# Substitutions in a minibinder against ribosomal protein bS6

The target is the bacterial small ribosomal subunit protein bS6.

Target sequence: MKDFYYETMYILRADLTEEQVEQAIAKYQTLLTEAGAEVQDTQHRGKRRLAYLINKQREGIYVQINYTGDGSQIAPLERALRLSEEVLRFLTVKQEVRPPAPVAVEA

Starting binder sequence: SLREKIRAALEKIAEEAARKVLEALERGEESDEKDREIMEEAHRKVMKVIKKYGMAFYAKGLFLKLLFEFGAYNDVAKELFQ

In silico complex, binder last:
């Protein structure tokens, strides 16, 4: 049985409160773990412009989840992201081989 | 390093593709055909980077991530670079 390394990034509406962002992050982490994935890391990457060539008022809050699984976790996660009103965009990137985990580097 | 060279090349391609998507949107010219044209051009350029440096799986994933970070990721890009 093969495990794959996945990265899912999603963009939340910029008008969400910090509490709403935390609830969204927890929702998708729980969905992944309940589907049998192992969440390695979740990064709140902050508010960013969606496109830099337009002097846009449009911004989004970027979140990244790194996890492993056998692939069966992707469809339910992406369905939930697609149906969610708070999610503007999402992307899942698959790795065939687990990259070397960063080991704690002693200073 | 090799990864830095790949990233720099892909970043330029992703930035250009993002600019074209936004320009089409500003002109009211957005369409599935326009998006595909833009992303097929980007795909050809990414494949040249891969031919030059290798690391195809890494480069394709990184390019999609860069498009996403530029706010230009869409279903056409997903289809072409999967």
């Amino acid at each position: 049985m093969k495990d794959f390394y996945y990265e899912t990034m999603y963009i939340l509406r910029a008008d969400l409160t910090e509490e709403q962002v935390e609830q969204a992050i927890a929702k998708y982490q729980t969905l992944l773990t309940e589907a049998g994935a192992e969440v390695q890391d979740t990064q709140h990457r902050g508010k960013r412009r969606l496109a830099y060539l337009i002097n846009k008022q449009r911004e989004g809050i970027y979140v990244q989840i790194n996890y492993t699984g056998d692939g069966s976790q992707i469809a339910p996660l992406e369905r939930a992201l697609r149906l969610s009103e708070e999610v503007l965009r999402f992307l899942t990137v698959k790795q065939e081989v687990r990259p070397p985990a960063p080991v704690a580097v002693e200073a | 390093s090799l990864r830095e060279k790949i990233r720099a090349a892909l970043e330029k391609i992703a930035e250009e593709a993002a600019r074209k998507v936004l320009e089409a949107l500003e002109r009211g010219e957005e369409s599935d055909e326009k998006d595909r044209e833009i992303m097929e051009e980007a795909h050809r350029k990414v494949m040249k980077v891969i031919k030059k440096y290798g690391m195809a799986f890494y480069a394709k994933g990184l390019f999609l991530k860069l498009l996403f970070e530029f706010g230009a990721y869409n279903d056409v890009a997903k289809e072409l670079f999967q």

Every structure here, and every gain, loss or lack of change in binding, is computed rather than measured.

Design 1. Leu25Tyr in binder helix 1 and Asp35Met in helix 2 replace residues with no stable contact to the target. In the prediction, the pair seems to enhance affinity, and this design becomes the baseline. Tyr25 rests against target Tyr52, Met35 finds no lasting partner, and binder Gly71 gains a hydrogen bond between its backbone and that of target Ala51. Aromatic packing is a plausible cause, although neither substitution is tested alone.

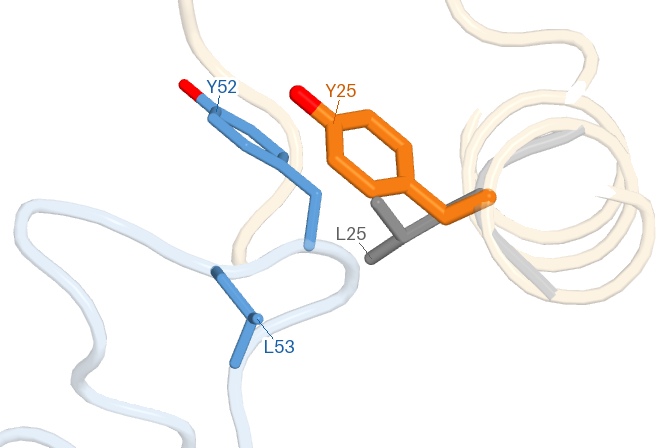
Leu25Tyr, with the old binder laid onto the new pose, showing the old side chain in gray, the new one in orange and target Tyr52 and Leu53 in blue. Here and below, any dashes link polar atoms that lie close in one sampled model; the description keeps to bonds found in a majority of the models.

Design 2. Phe68Tyr and Glu69Met both alter binder helix 3. Phe68 lies against target strand residues Met9, Tyr10, Ile11, Tyr62, Arg89, Phe90 and Leu91, its backbone hydrogen-bonded to Tyr62, while Glu69 forms a salt bridge with target Arg45. This pair tends to worsen predicted binding greatly and is dropped. No reliable bound arrangement emerges. Burying a hydroxyl in a largely nonpolar site may be costly, but the two effects are not separated here.

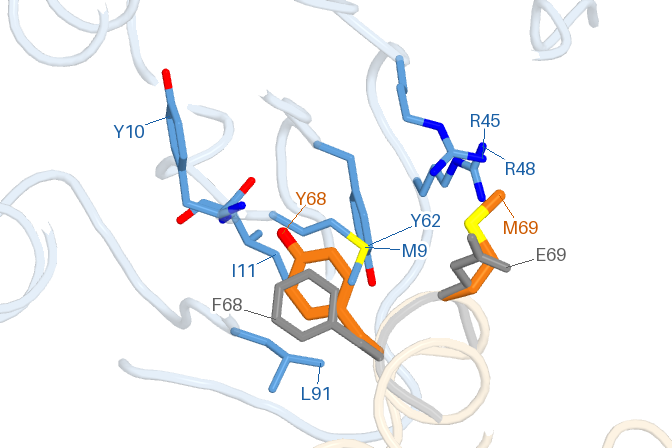
Phe68Tyr and Glu69Met, laid onto the earlier design's pose, with target Met9, Tyr10, Ile11, Arg45, Arg48, Tyr62 and Leu91.

Design 3. Gly71Ile and Tyr73Trp change the binder loop after helix 3. The Gly71 backbone hydrogen-bonds to target Ala51 and Tyr62; Tyr73 touches target Leu91 and bonds through its backbone to target Tyr52. The substitutions yield a binder predicted to grip less firmly than the baseline, which stays. Ile71 meets target Ala51 and makes a backbone bond to Tyr52, which Trp73 only grazes. The binder shifts, bringing its Leu64 to target Val93 and its Lys78 to target Glu78, while its Phe68 loses target Tyr10 and the bond to Tyr62. Added bulk at either position may unseat the loop.

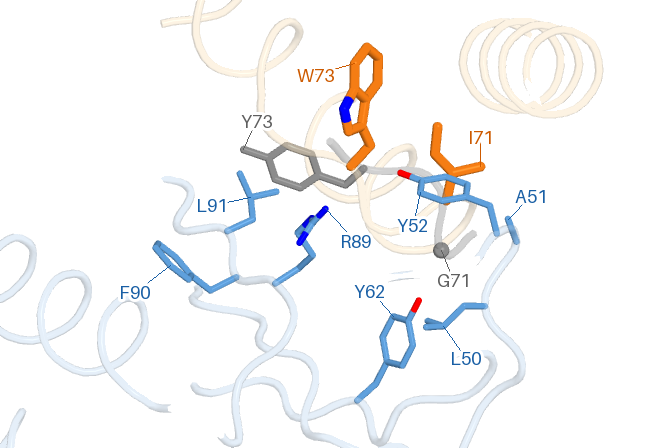
Gly71Ile and Tyr73Trp with target Leu50, Ala51, Tyr52, Tyr62, Arg89, Phe90 and Leu91.

Design 4. Gly71Val changes only the glycine that bonds to target Ala51 and Tyr62. When placed in the baseline, it shifts computed binding very unfavorably and is not kept. The binder cannot be placed with confidence. A likely explanation is that such a close backbone approach leaves no room for a branched side chain.

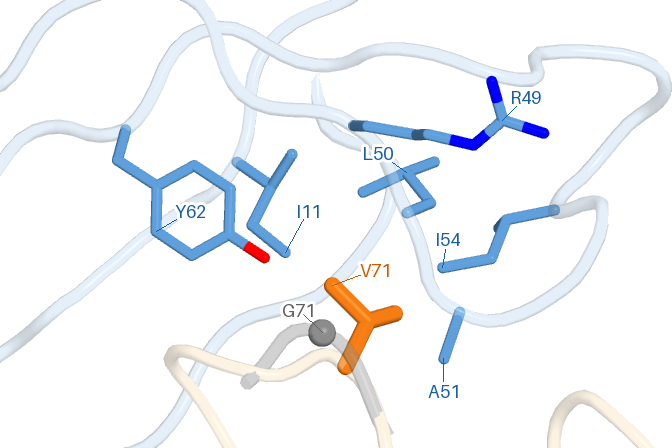
Gly71Val with target Ile11, Arg49, Leu50, Ala51, Ile54 and Tyr62.

Design 5. Leu64Phe replaces a binder helix 3 residue that leans on target Leu91. It seems to diminish predicted affinity sharply, so leucine stays. Phe64 still touches Leu91, and binder Asn74 reaches target Tyr52, but binder Gly71 loses its bond to target Tyr62. The ring may nudge the helix and the following loop, though these modest changes do not fully explain so large a loss.

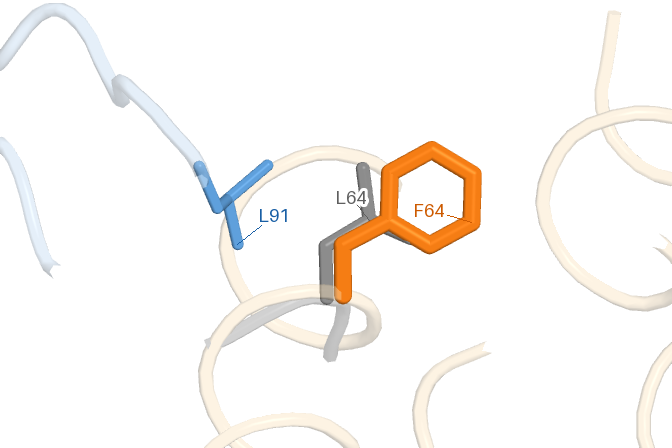
Leu64Phe with target Leu91.

Design 6. Consider Leu64Tyr, another aromatic replacement for the leucine beside target Leu91. It tends to worsen modelled binding severely and is discarded. There is no dependable model of its contacts. Since phenylalanine also fares badly, the size and rigidity of the ring are likelier causes than the hydroxyl.

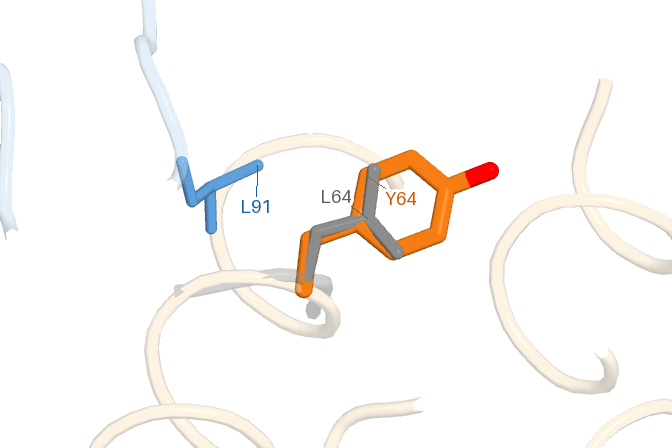
Leu64Tyr with target Leu91.

Design 7. Gly71Leu adds a side chain where the binder backbone bonds to target Ala51 and Tyr62. It yields a binder expected to hold the target less firmly than the baseline, and glycine is retained. Leu71 contacts target Leu50 and Ala51, but both of glycine's hydrogen bonds disappear, as does the one from binder Phe68 to target Tyr62. The added nonpolar contact apparently cannot repay the lost backbone fit.

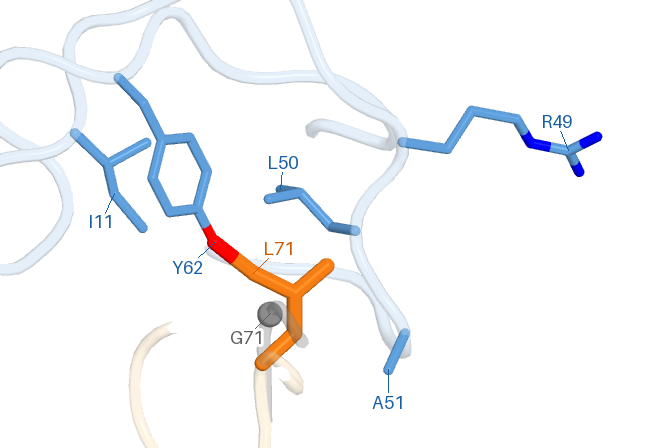
Gly71Leu with target Ile11, Arg49, Leu50, Ala51 and Tyr62.

Design 8. Glu69Leu removes the helix 3 carboxylate paired with target Arg45. Placed in the baseline, it leaves predicted binding about where it was and is not adopted. Leu69 settles against target Met9, and binder Tyr25 picks up target Leu53. Either the new packing offsets the salt bridge, or that bridge contributes little.

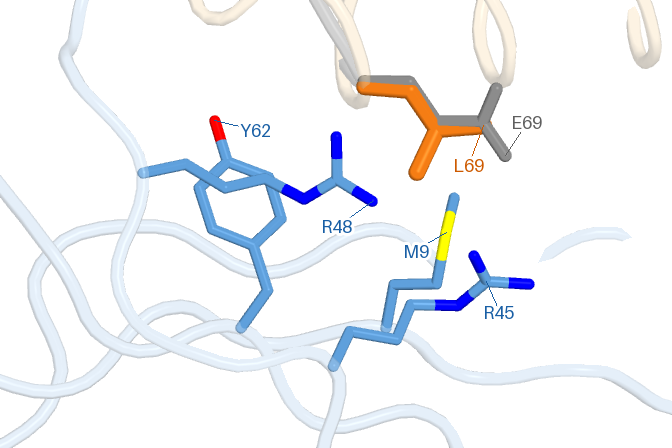
Glu69Leu with target Met9, Arg45, Arg48 and Tyr62.

Design 9. Phe68Trp enlarges the binder ring that sits on the target strands around Met9, Ile11, Tyr62 and Leu91. It seems to diminish computed affinity, and the baseline stands. Trp68 touches the same residues as phenylalanine, but neither its backbone nor that of binder Gly71 still bonds to target Tyr62. The larger indole probably props the binder backbone away from that residue.

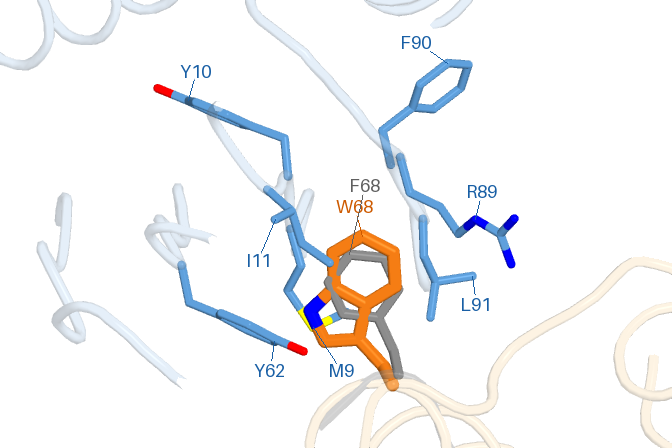
Phe68Trp with target Met9, Tyr10, Ile11, Tyr62, Arg89, Phe90 and Leu91.

Design 10. Consider Leu22Glu, in binder helix 1, where leucine only brushes target Ala51. It tends to improve predicted binding and is carried into the baseline. Glu22 lies against Ala51 and forms a salt bridge with target Arg58. Glutamate appears to suit this target loop because its methylene groups supply packing while its charged tip reaches a basic neighbor.

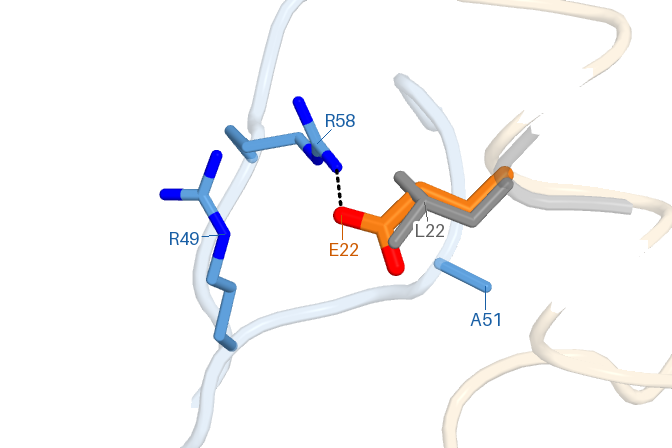
Leu22Glu with target Arg49, Ala51 and Arg58.

Design 11. Glu69Arg reverses the charge of a residue that now pairs with target Arg45 and makes a backbone hydrogen bond to target Arg48. It yields a binder modelled to grip about as firmly as the baseline, which is unchanged. Arg69 makes only glancing contact with target Arg48 and Tyr62. Together with Glu69Leu, this suggests that the salt bridge is dispensable, and makes Phe68Tyr the likelier, though unproven, cause of the loss in design 2.

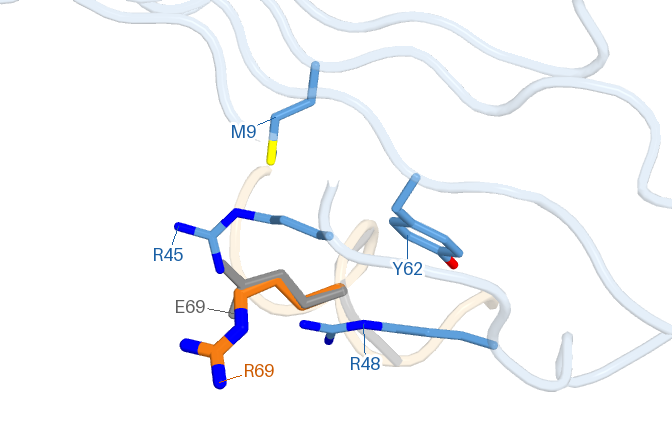
Glu69Arg with target Met9, Arg45, Arg48 and Tyr62.

Design 12. Gly71Leu again replaces the glycine bonded to target Ala51 and Tyr62, this time with binder Glu22 present. In this baseline it shifts predicted binding steeply downward and is rejected. No trustworthy complex is obtained, so contacts cannot explain why the penalty exceeds that in design 7. The direction agrees with every other variant at this position, which points to a lack of space.

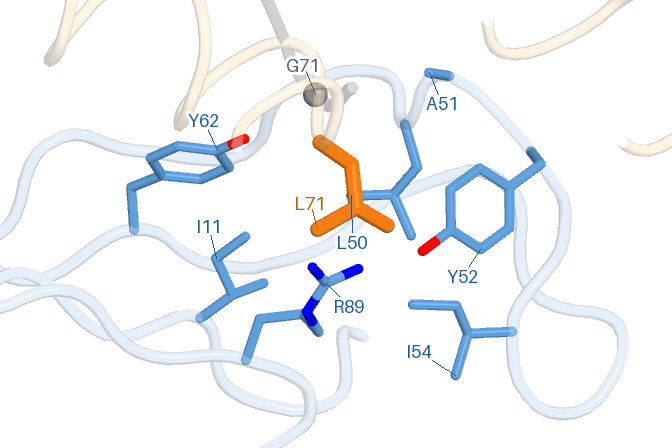
Gly71Leu with target Ile11, Leu50, Ala51, Tyr52, Ile54, Tyr62 and Arg89.

Design 13. Phe57His changes a binder helix 3 ring that rests on target Lys94 and Glu96. It seems to leave predicted affinity essentially intact and is not carried forward. His57 hydrogen-bonds to the backbone of Lys94, while binder Lys65 loses its packing against target Glu7. A polar contact may be standing in for a nonpolar one of similar worth.

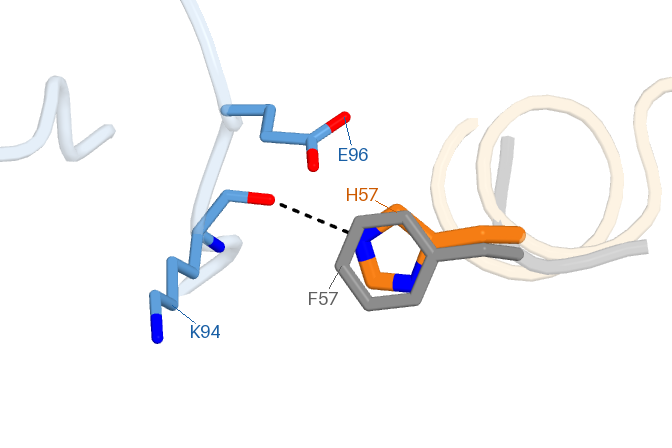
Phe57His with target Lys94 and Glu96.

Design 14. Consider Phe57Tyr, which adds a hydroxyl to the same ring next to target Lys94 and Glu96. It tends to leave computed binding alone, so phenylalanine remains. Tyr57 has no persistent contact with the target. Because losing the contact costs so little, this position probably carries little of the interface.

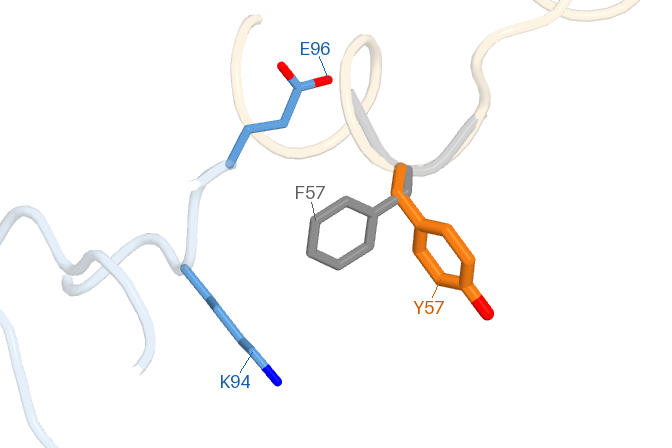
Phe57Tyr with target Lys94 and Glu96.

Design 15. Glu30Leu falls in the loop between binder helices 1 and 2, where glutamate has no regular target partner. It yields a binder predicted to grip far more firmly, and this becomes the baseline. Leu30 and binder Met35 both now press on target Tyr52. Binder Glu26 also gains a salt bridge to target Arg58, and binder Leu64 regains contact with target Leu91. Exchanging a charge for a nonpolar side chain plausibly completes a hydrophobic cluster around the target's Tyr52 ring.

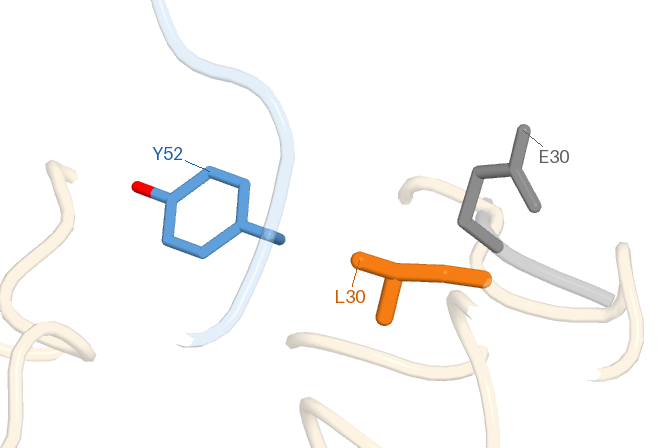
Glu30Leu with target Tyr52.

Design 16. Tyr25Glu replaces the helix 1 ring that now touches target Tyr52, Leu53 and Arg58. When placed in the baseline, it leaves expected binding roughly where it was and is not kept. Glu25 still lies against Tyr52 and Leu53 but forms no salt bridge with Arg58, and binder Val21 gains contact with target Ala51. With binder Leu30 and Met35 in place, an aromatic ring here appears unnecessary.

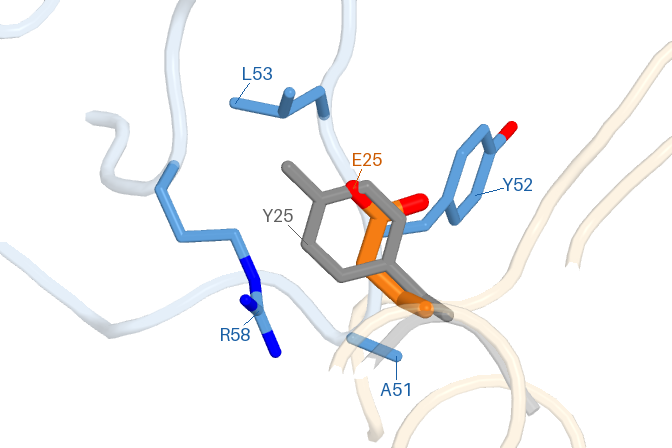
Tyr25Glu with target Ala51, Tyr52, Leu53 and Arg58.

Design 17. Tyr25Phe removes just the hydroxyl from the ring contacting target Tyr52, Leu53 and Arg58. It seems to preserve modelled affinity, and the baseline keeps tyrosine. Phe25 has the same neighbors, suggesting that the hydroxyl adds little to the packing.

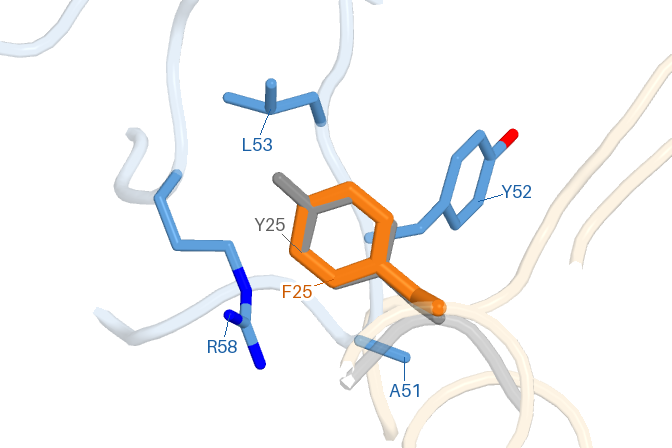
Tyr25Phe with target Ala51, Tyr52, Leu53 and Arg58.

The best design overall is design 15, which carries Leu22Glu, Leu25Tyr, Glu30Leu and Asp35Met. It is predicted to bind far better than the starting binder, and its interface is modelled with confidence.

Final binder sequence: SLREKIRAALEKIAEEAARKVEEAYERGELSDEKMREIMEEAHRKVMKVIKKYGMAFYAKGLFLKLLFEFGAYNDVAKELFQ

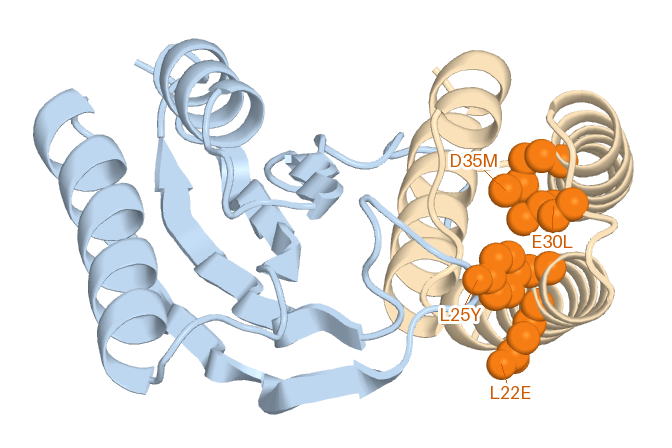
The whole final complex, with the target in pale blue, the binder in pale orange and side chains that differ from the start as orange spheres.

Against bS6, the predictions favor a close fit on the target strands. Binder Phe68 covers the patch around target Met9, Ile11, Tyr62 and Leu91, flanked by binder Leu64 and Tyr73, while binder Lys65 pairs with target Glu7. Glycine at binder position 71 appears to let the backbone reach target Ala51 and Tyr62. On the target loops, the predictions favor nonpolar side chains around Tyr52, especially leucine at binder position 30, accompanied by packing from positions 21, 25 and 35. They also favor glutamate at binder position 22, which pairs with target Arg49 and Arg58 in the final model.

Binder positions 57 and 69 tolerate the single substitutions tried, and position 25 accepts glutamate or phenylalanine with Leu30 present. The changes to avoid, by these predictions, are a bulky side chain at binder position 71, an aromatic ring at 64, and tryptophan or probably tyrosine at 68.